# Fitting a minibinder to bacterial ferrochelatase

Our target was a bacterial ferrochelatase, an enzyme that inserts iron into a porphyrin ring to make heme. Its site combined a greasy helical patch, basic side chains and neighboring loops.

Target sequence: MVLPSTKRGLLLINLGTPDAPESGPVRRYLREFLNDPRVIDIHPVGRWFLLNLFILPFRPAKSAEAYRKVWTKEGSPLLVYSRELEAAVAERLKGDYEVALAMRYGNPSLPDAIAALKAKGVSEFTVLPLYPHEAASSASSSLARTYEVLAEGWDVPNVRAVPAFFDDAGFLDAFAAVARPVIDDARADHVLFSFHGLPERHMRKSDPTGQHCLASAGCCDVLGAANRHCYRAQCFDTARNLARRLALPEGGYTVSFQSRLGRTPWVKPYTDIVLPELAAKGVKRLAVMCPAFVADCLETLEEVGIRAKEQFVEAGGESLTLVPSLNAHPEWVDAVVRLVRASDGPPLTARAASLSEPREPASREPGAR

Starting binder, 78 residues in three helices: SLAAELMILMPILIPLFHRKMRRRMRRDDDDDDDDEEDEEITRELKKLIDKMYEMAKHFDDEVRDSIIAILDYVEQNL

Folding the sequences together gives this model.
């Protein structure tokens, strides 16, 4: 029996999470995360001073406190949900793909996940960054790290990257299915789509035209060739498509960006500004969806589910309900499997039809006869 | 010179910020004297930050971006 095995591997990559909700593990996680030049895009010397003299001495203790509020008996929510997704996708792709979860920062690490897949005989990789929207600090960072690790080997395997899926019907249908009963049960009178923010500088650096992104008030009204890779435009497109699926009336939803820092301009409008504005306008029962996050994490469960809720109620709202992320929802598992299989290439029926048609002779050169 | 003044102000900023952060981590806020000292530290930090933001405008992009990133973080944590 001949066993030359070409096994396919699937890497599911999420952001990451600390190993424990304690200052030490959180410090290690933050050091890895914030040292990424795609995350903090300043000179390496300046980044060293920022991290070691300002952030890492104190931020880990505060962040650990926040993580403890959402940590489960099974561990970090992000890791727990990502493992459930991994297991469900692996079952669906059994016999076809070896599946591994990796975190861009922390554990399970990309090097360890890739080594584990190679140990199972994997020689071809499909990579799915679990980020719906394109950003240098997320999807690109994950891809770049994956390529670096794979390039260290003697043989460099073929790699297929699943594209951003912010507009995928399966992704959108799954999120709408999760959201519908939550919005109805909460009797929400408004929906907020809160996405992770980015510095405006990151948006401009990714603009191939150099002149479209953030140049006008309407730059994200329609997704087209000029803004196809623009994080903000992709987020607005996701929000419009979800609003349609949820049958939200015009004026029944708002788009905002969370997690901004300091005086540097970040992508607007800001979630922390929008929340009290909505309360002042008379919104009472707010539902918040976080479509940039396919799994619940600190940024959904603590930042929105606890802190934004407190802020909205203090500003005069009655309630804020966080819509769960997709996590391992069966419809999301179905969408992931379809996204992976779409990377396999065109259908065989299209190839068979092409092969059965008469071919034009390769050459009609004068001398060839 | 702006470089020399920055060399003076950064050593002042760092320990003042550390003092602010250490007080914040104690969670022992029932003492009114502690609250007034905390407000004074915050006012001193705000004055220093405003001055350093203005100075940063006069440096080249790499130095400016690094200073601004530090100041952005400090300001967010006041």
């Amino acid at each position: 029996m001949v066993l030359p095995s070409t096994k396919r591997g699937l890497l599911l990559i999420n952001l990451g999470t600390p190993d424990a909700p304690e200052s030490g593990p959180v410090r290690r996680y933050l050091r890895e995360f914030l040292n990424d030049p795609r995350v903090i895009d300043i000179h390496p010397v300046g980044r060293w001073f920022l991290l070691n003299l300002f952030i890492l001495p104190f931020r880990p203790a505060k962040s650990a406190e926040a993580y403890r509020k959402v940590w489960t008996k099974e561990g970090s929510p992000l890791l727990v949900y990502s493992r459930e997704l991994e297991a469900a996708v692996a079952e669906r792709l059994k016999g076809d793909y070896e599946v591994a979860l990796a975190m861009r920062y922390g554990n399970p690490s990309l090097p360890d996940a890739i080594a584990a897949l190679k140990a199972k005989g994997v020689s071809e990789f499909t990579v799915l960054p679990l980020y719906p929207h394109e950003a240098a600090s997320s999807a690109s960072s994950s891809l770049a790290r994956t390529y670096e690790v794979l390039a260290e080997g003697w043989d460099v395997p073929n790699v297929r990257a699943v594209p951003a899926f912010f507009d995928d019907a399966g992704f959108l249908d799954a999120f709408a299915a999760v959201a519908r009963p939550v919005i109805d049960d909460a009797r929400a009178d408004h929906v907020l789509f809160s996405f992770h923010g980015l510095p405006e500088r990151h948006m401009r650096k990714s603009d191939p035209t150099g002149q479209h992104c953030l140049a006008s008030a309407g730059c994200c009204d329609v997704l087209g060739a000029a803004n196809r890779h623009c994080y903000r435009a992709q987020c607005f497109d996701t929000a419009r498509n979800l609003a349609r699926r949820l049958a939200l009336p015009e004026g029944g939803y708002t788009v905002s960006f969370q997690s901004r820092l300091g005086r540097t301009p970040w992508v607007k409008p800001y979630t922390d500004i929008v929340l009290p504005e909505l309360a002042a306008k008379g919104v009472k029962r707010l539902a918040v969806m976080c479509p940039a996050f396919v799994a619940d994490c600190l940024e959904t469960l603590e930042e929105v589910g606890i802190r934004a809720k407190e802020q909205f109620v203090e500003a005069g709202g009655e309630s804020l309900t966080l819509v769960p992320s997709l996590n391992a929802h069966p419809e999301w598992v179905d969408a992931v499997v379809r996204l992976v299989r779409a990377s396999d290439g065109p259908p065989l029926t299209a190839r068979a039809a092409s092969l059965s048609e008469p071919r034009e002779p390769a050459s009609r050169e004068p001398g060839a006869r | 010179s702006l470089a020399a003044e920055l060399m003076i102000l950064m050593p002042i900023l760092i320990p003042l910020f550390h003092r602010k952060m250490r007080r914040r981590m104690r969670r022992d806020d029932d003492d009114d004297d502690d609250d007034e000292e905390d407000e004074e530290i915050t006012r001193e930090l705000k004055k220093l930050i405003d001055k350093m933001y203005e100075m940063a405008k006069h440096f080249d992009d790499e130095v400016r971006d690094s200073i601004i990133a530090i100041l952005d973080y400090v300001e967010q944590n006041l």

Nothing here was made or tested, and every structure and binding outcome is a prediction. Each candidate added changes to the best binder so far, which we will call the template.

## The helical patch and the Arg263 loop

Initially, binder helices 1 and 3 surrounded the target's Phe54, while helices 2 and 3 met its Arg263 loop.

Carrying I14L, E62T and N77E, the first candidate was predicted to bind more strongly than the starting design. Leu14 kept the target's Phe54 and also reached Leu53. Thr62 settled against target His43, and Glu77 formed salt bridges with target Arg59 and Lys62. Binder Leu2 and Leu6 gained packing too. Any of these could have helped, and all three changes entered the template.

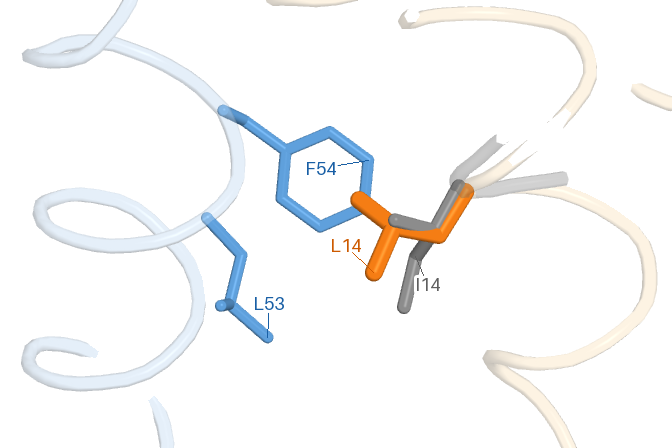
I14L beside Leu53 and Phe54, with the old side chain gray, the new one orange and target residues blue. Throughout, dashed lines are the polar contacts of just the one model drawn; the text follows the consensus of the predictions, so the two can differ.

Next came L14M, I49W and D72A, and the predicted hold loosened. Met14 lost the target's Phe54, and Trp49 found no steady partner. Ala72 retained a backbone hydrogen bond to target Arg263 but lost the bond to Thr264. The binder's salt bridges to Arg263 also vanished, suggesting a less secure loop.

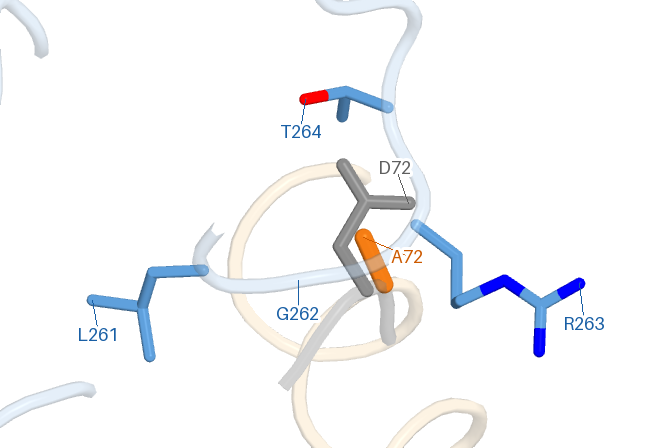
D72A beside target residues Leu261 through Thr264.

Against the template, A3V, D72L and E75W were computed to be negative for binding. Val3 made no steady contact. Leu72 and Trp75 packed against the target's loop, but without the hydrogen bonds and salt bridge of the acids they replaced. Grease was probably a poor substitute, despite new polar contacts elsewhere.

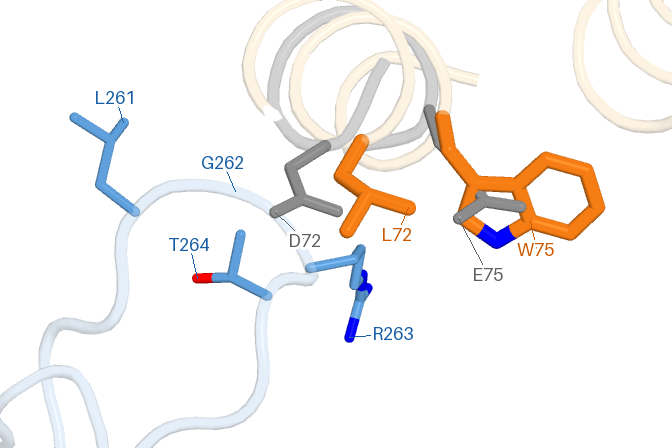
D72L and E75W along the target's Leu261–Thr264 loop.

With M7A, I8R and D33E, the predicted interaction roughly matched the template's. Ala7 only grazed the target's Phe49, where methionine had packed, and positions 8 and 33 stayed off the interface. That packing seemed dispensable, but a tie left the template unchanged.

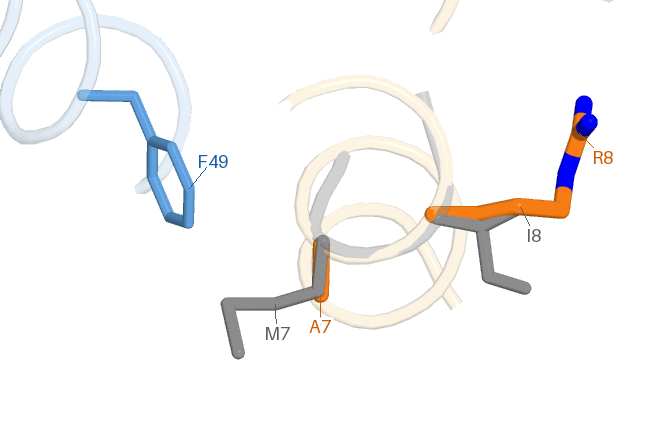
M7A and I8R, shown with target Phe49.

L14Q, D50Q and E75D made the modelled hold neither tighter nor looser. Gln14 still lay against target Leu53 and Phe54. Gln50 gave up its salt bridge to target Arg263, while Asp75 preserved its own, so one acid there may have been enough.

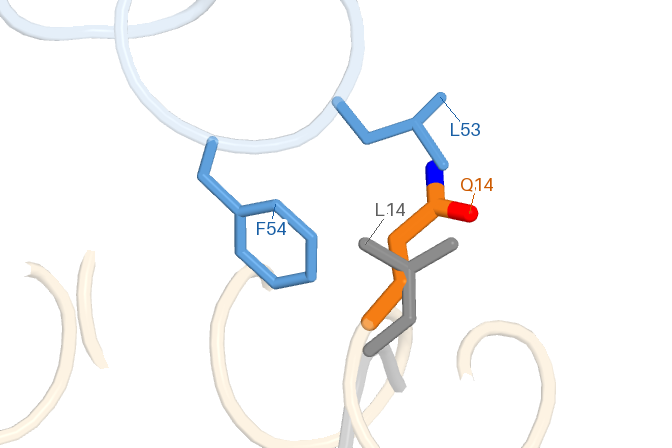
L14Q against target Leu53 and Phe54.

For F17L, I68T and E75M, the computed outcome was strongly negative. Leu17 still touched target Phe54, and position 68 remained marginal. Met75 lost the salt bridge and barely reached target Arg263, while binder Gln76 lost its hydrogen bond to target Gly262. Losing both an aromatic ring and a charge may explain the drop.

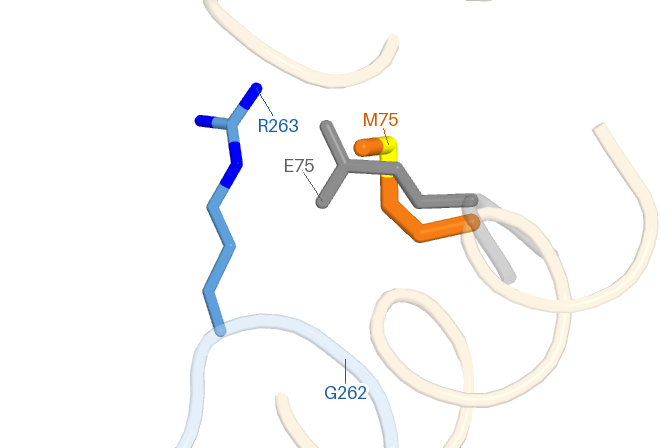
E75M near target Gly262 and Arg263.

## Helix 3 and its supports in helix 1

Carrying P15A, D30G and Q76S, the binder formed a stronger predicted interaction than the template. The contacts did not explain it. Positions 15 and 30 had no steady target partner, Ser76 stayed on target Leu261 while losing the bond to Gly262, and binder Leu2 and Leu6 lost their packing. Perhaps replacing proline steadied helix 1, or glycine eased the following loop. This candidate became the template.

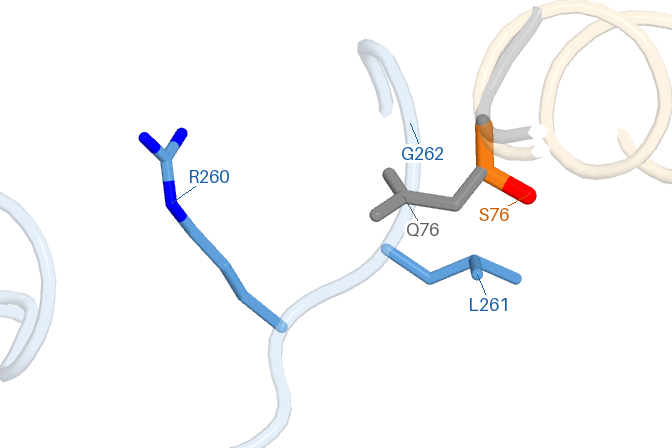
Q76S beside target Arg260, Leu261 and Gly262.

The changes L14V, F17L and Y73M loosened the predicted hold. The shorter Val14 no longer reached target Leu53. Leu17 touched target Phe54 and Phe58, and Met73 kept tyrosine's partners, Leu50, Phe54 and Ile55. The aromatic rings may simply have filled this patch better.

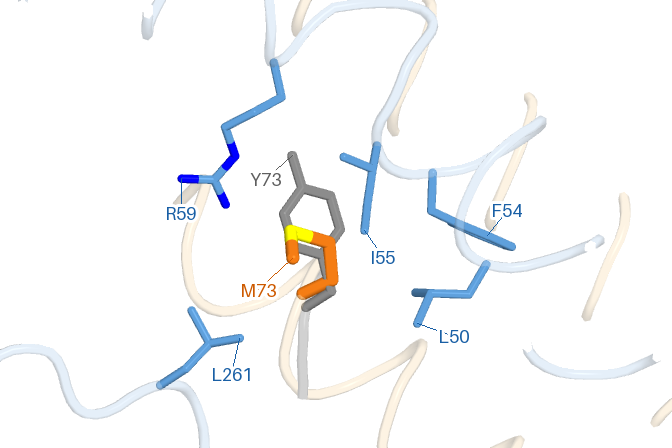
Y73M among target Leu50, Phe54, Ile55, Arg59 and Leu261.

F17P, Y53Q and D72E were computed to be far worse for binding than the template. No reliable bound arrangement emerged, so we could not read the contacts. Proline lacks the backbone hydrogen a helix needs, making Pro17 a suspect, although the binder also lost the tyrosine that had rested on target Arg263.

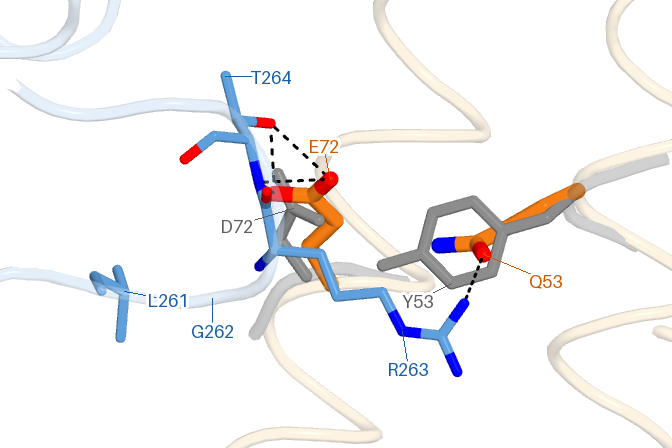
D72E and Y53Q, shown with target residues Leu261 through Thr264.

With L14F, M21L and D72E, the predicted interaction was weaker than the template's. Phe14 and Leu21 kept their predecessors' partners. Glu72 bonded to the backbone of target Thr264 instead of Arg263, so its extra length may have suited the loop less well. Still, this candidate docked, suggesting that D72E alone had not caused the previous collapse.

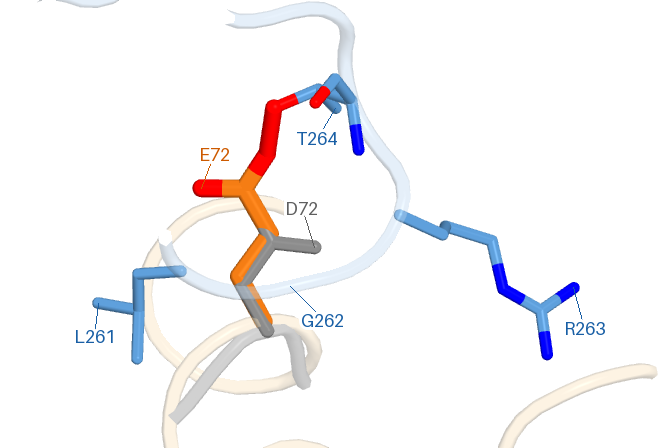
D72E against the target's Leu261–Thr264 loop.

## The His43 edge and the rim of Phe54

L13I, D65E and S66K gave a looser modelled hold. Ile13 lost contact with target Phe54, and Glu65 remained peripheral. Lys66 packed against target His43 and Gly46, but binder Thr62 lost His43. The new contacts apparently did not repay those losses.

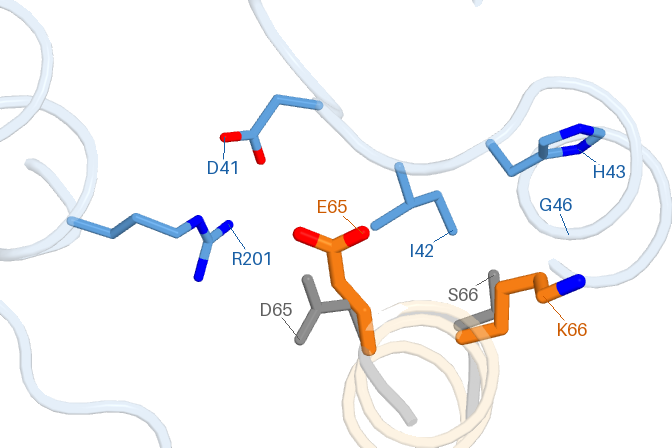
S66K and D65E near target Asp41, Ile42, His43, Gly46 and Arg201.

Against the template, R22W, D72N and V74L were negative for predicted binding. All three kept their partners, and Asn72 even preserved the hydrogen bonds, but binder Leu13 slipped off target Phe54. That slip, or the lost negative charge near target Arg263, might have been responsible.

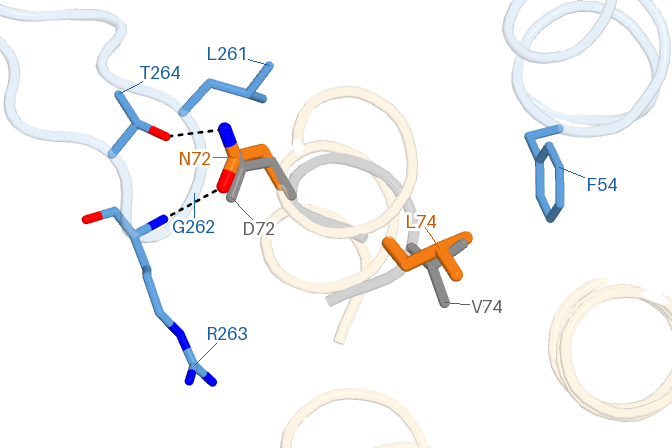
D72N and V74L with target Phe54 and the Leu261–Thr264 loop.

Carrying I70V, Y73M and S76K, the binder was expected to interact more weakly than the template. Val70 retained target Leu50 and Phe54 with a smaller side chain, while Met73 lost Phe54. Lys76 brought a positive charge close to target Arg59. Thinner packing and repulsion were both plausible costs.

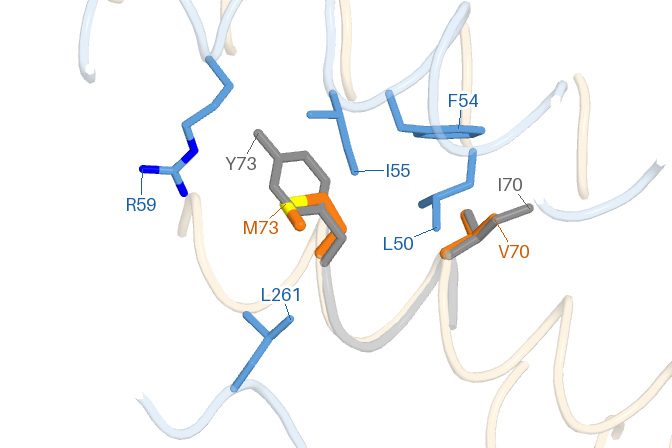
Y73M and I70V facing target Leu50, Phe54, Ile55, Arg59 and Leu261.

D65T, A69F and S76W left the predicted hold about the same. Thr65 stayed marginal, Phe69 extended from target Ile42 to Ile40 and Leu50, and Trp76 added target Arg59. However, binder Glu77 lost its salt bridge to target Lys62. There seemed to be room for bulk without a net reward, and the template stayed.

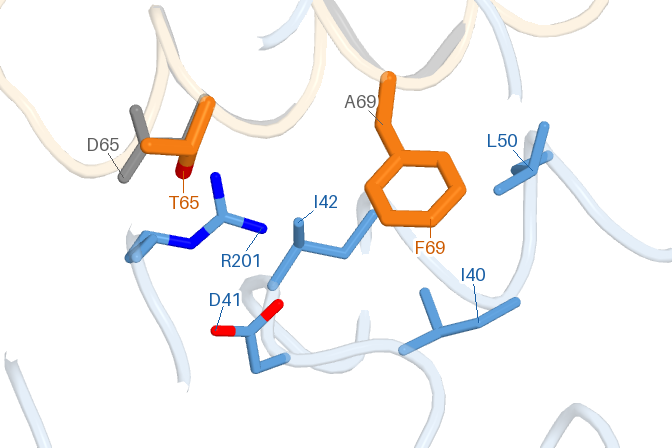
A69F and D65T near target Ile40, Asp41, Ile42, Leu50 and Arg201.

For M10D, R24H and I68V, the computed outcome was negative. Val68 remained peripheral, His24 removed a like-charge pairing with target Lys62, and binder Leu2 and Leu6 regained their packing. But Asp10 placed a charge against target Phe54, and shedding its water there probably cost more than was gained.

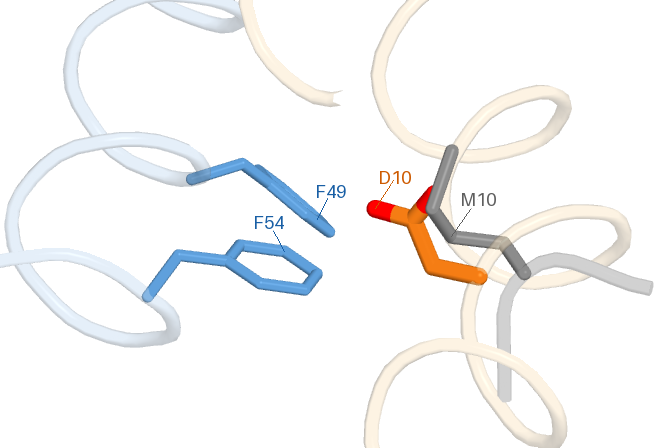
M10D beside target Phe49 and Phe54.

## What the site asked for

The best design overall was the seventh candidate, combining I14L, E62T and N77E with P15A, D30G and Q76S. It had a confidently modelled interface and was predicted to bind better than the start.

Its sequence: SLAAELMILMPILLALFHRKMRRRMRRDDGDDDDDEEDEEITRELKKLIDKMYEMAKHFDDTVRDSIIAILDYVESEL

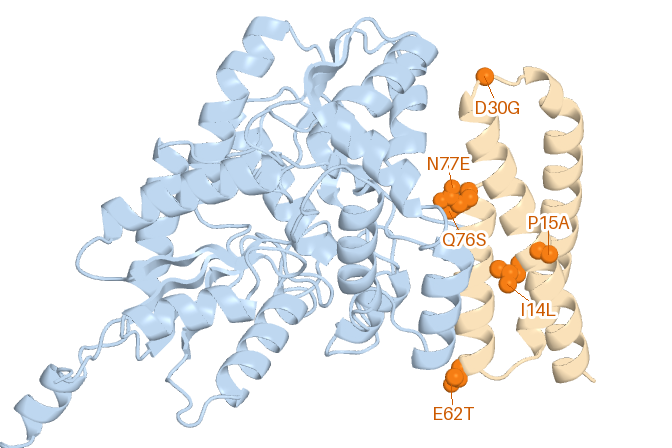
The final complex, with the target pale blue, the binder pale orange and side chains that differ from the start as orange spheres.

Because changes came in groups, each preference is an inference. The predictions favored enclosing target Phe54 with hydrophobic binder residues: Met10, Leu13, Leu14, Ile70, Val74 and the aromatic Phe17 and Tyr73. Beside them, binder His18 bonded to the target's Leu53 backbone and joined Met21, Arg22 and Met25 on target Phe58.

At the target's Arg263 loop, the predictions favored a short acid at binder position 72, where every replacement came in a poorer candidate, and either acid at 75. Binder Glu77 complemented target Arg59 and Lys62, while a small serine sufficed at 76.

They argued against proline within helix 1's binding face, a charge against target Phe54, lysine beside target Arg59, and trading the loop-binding acids at 72 and 75 for hydrophobic side chains.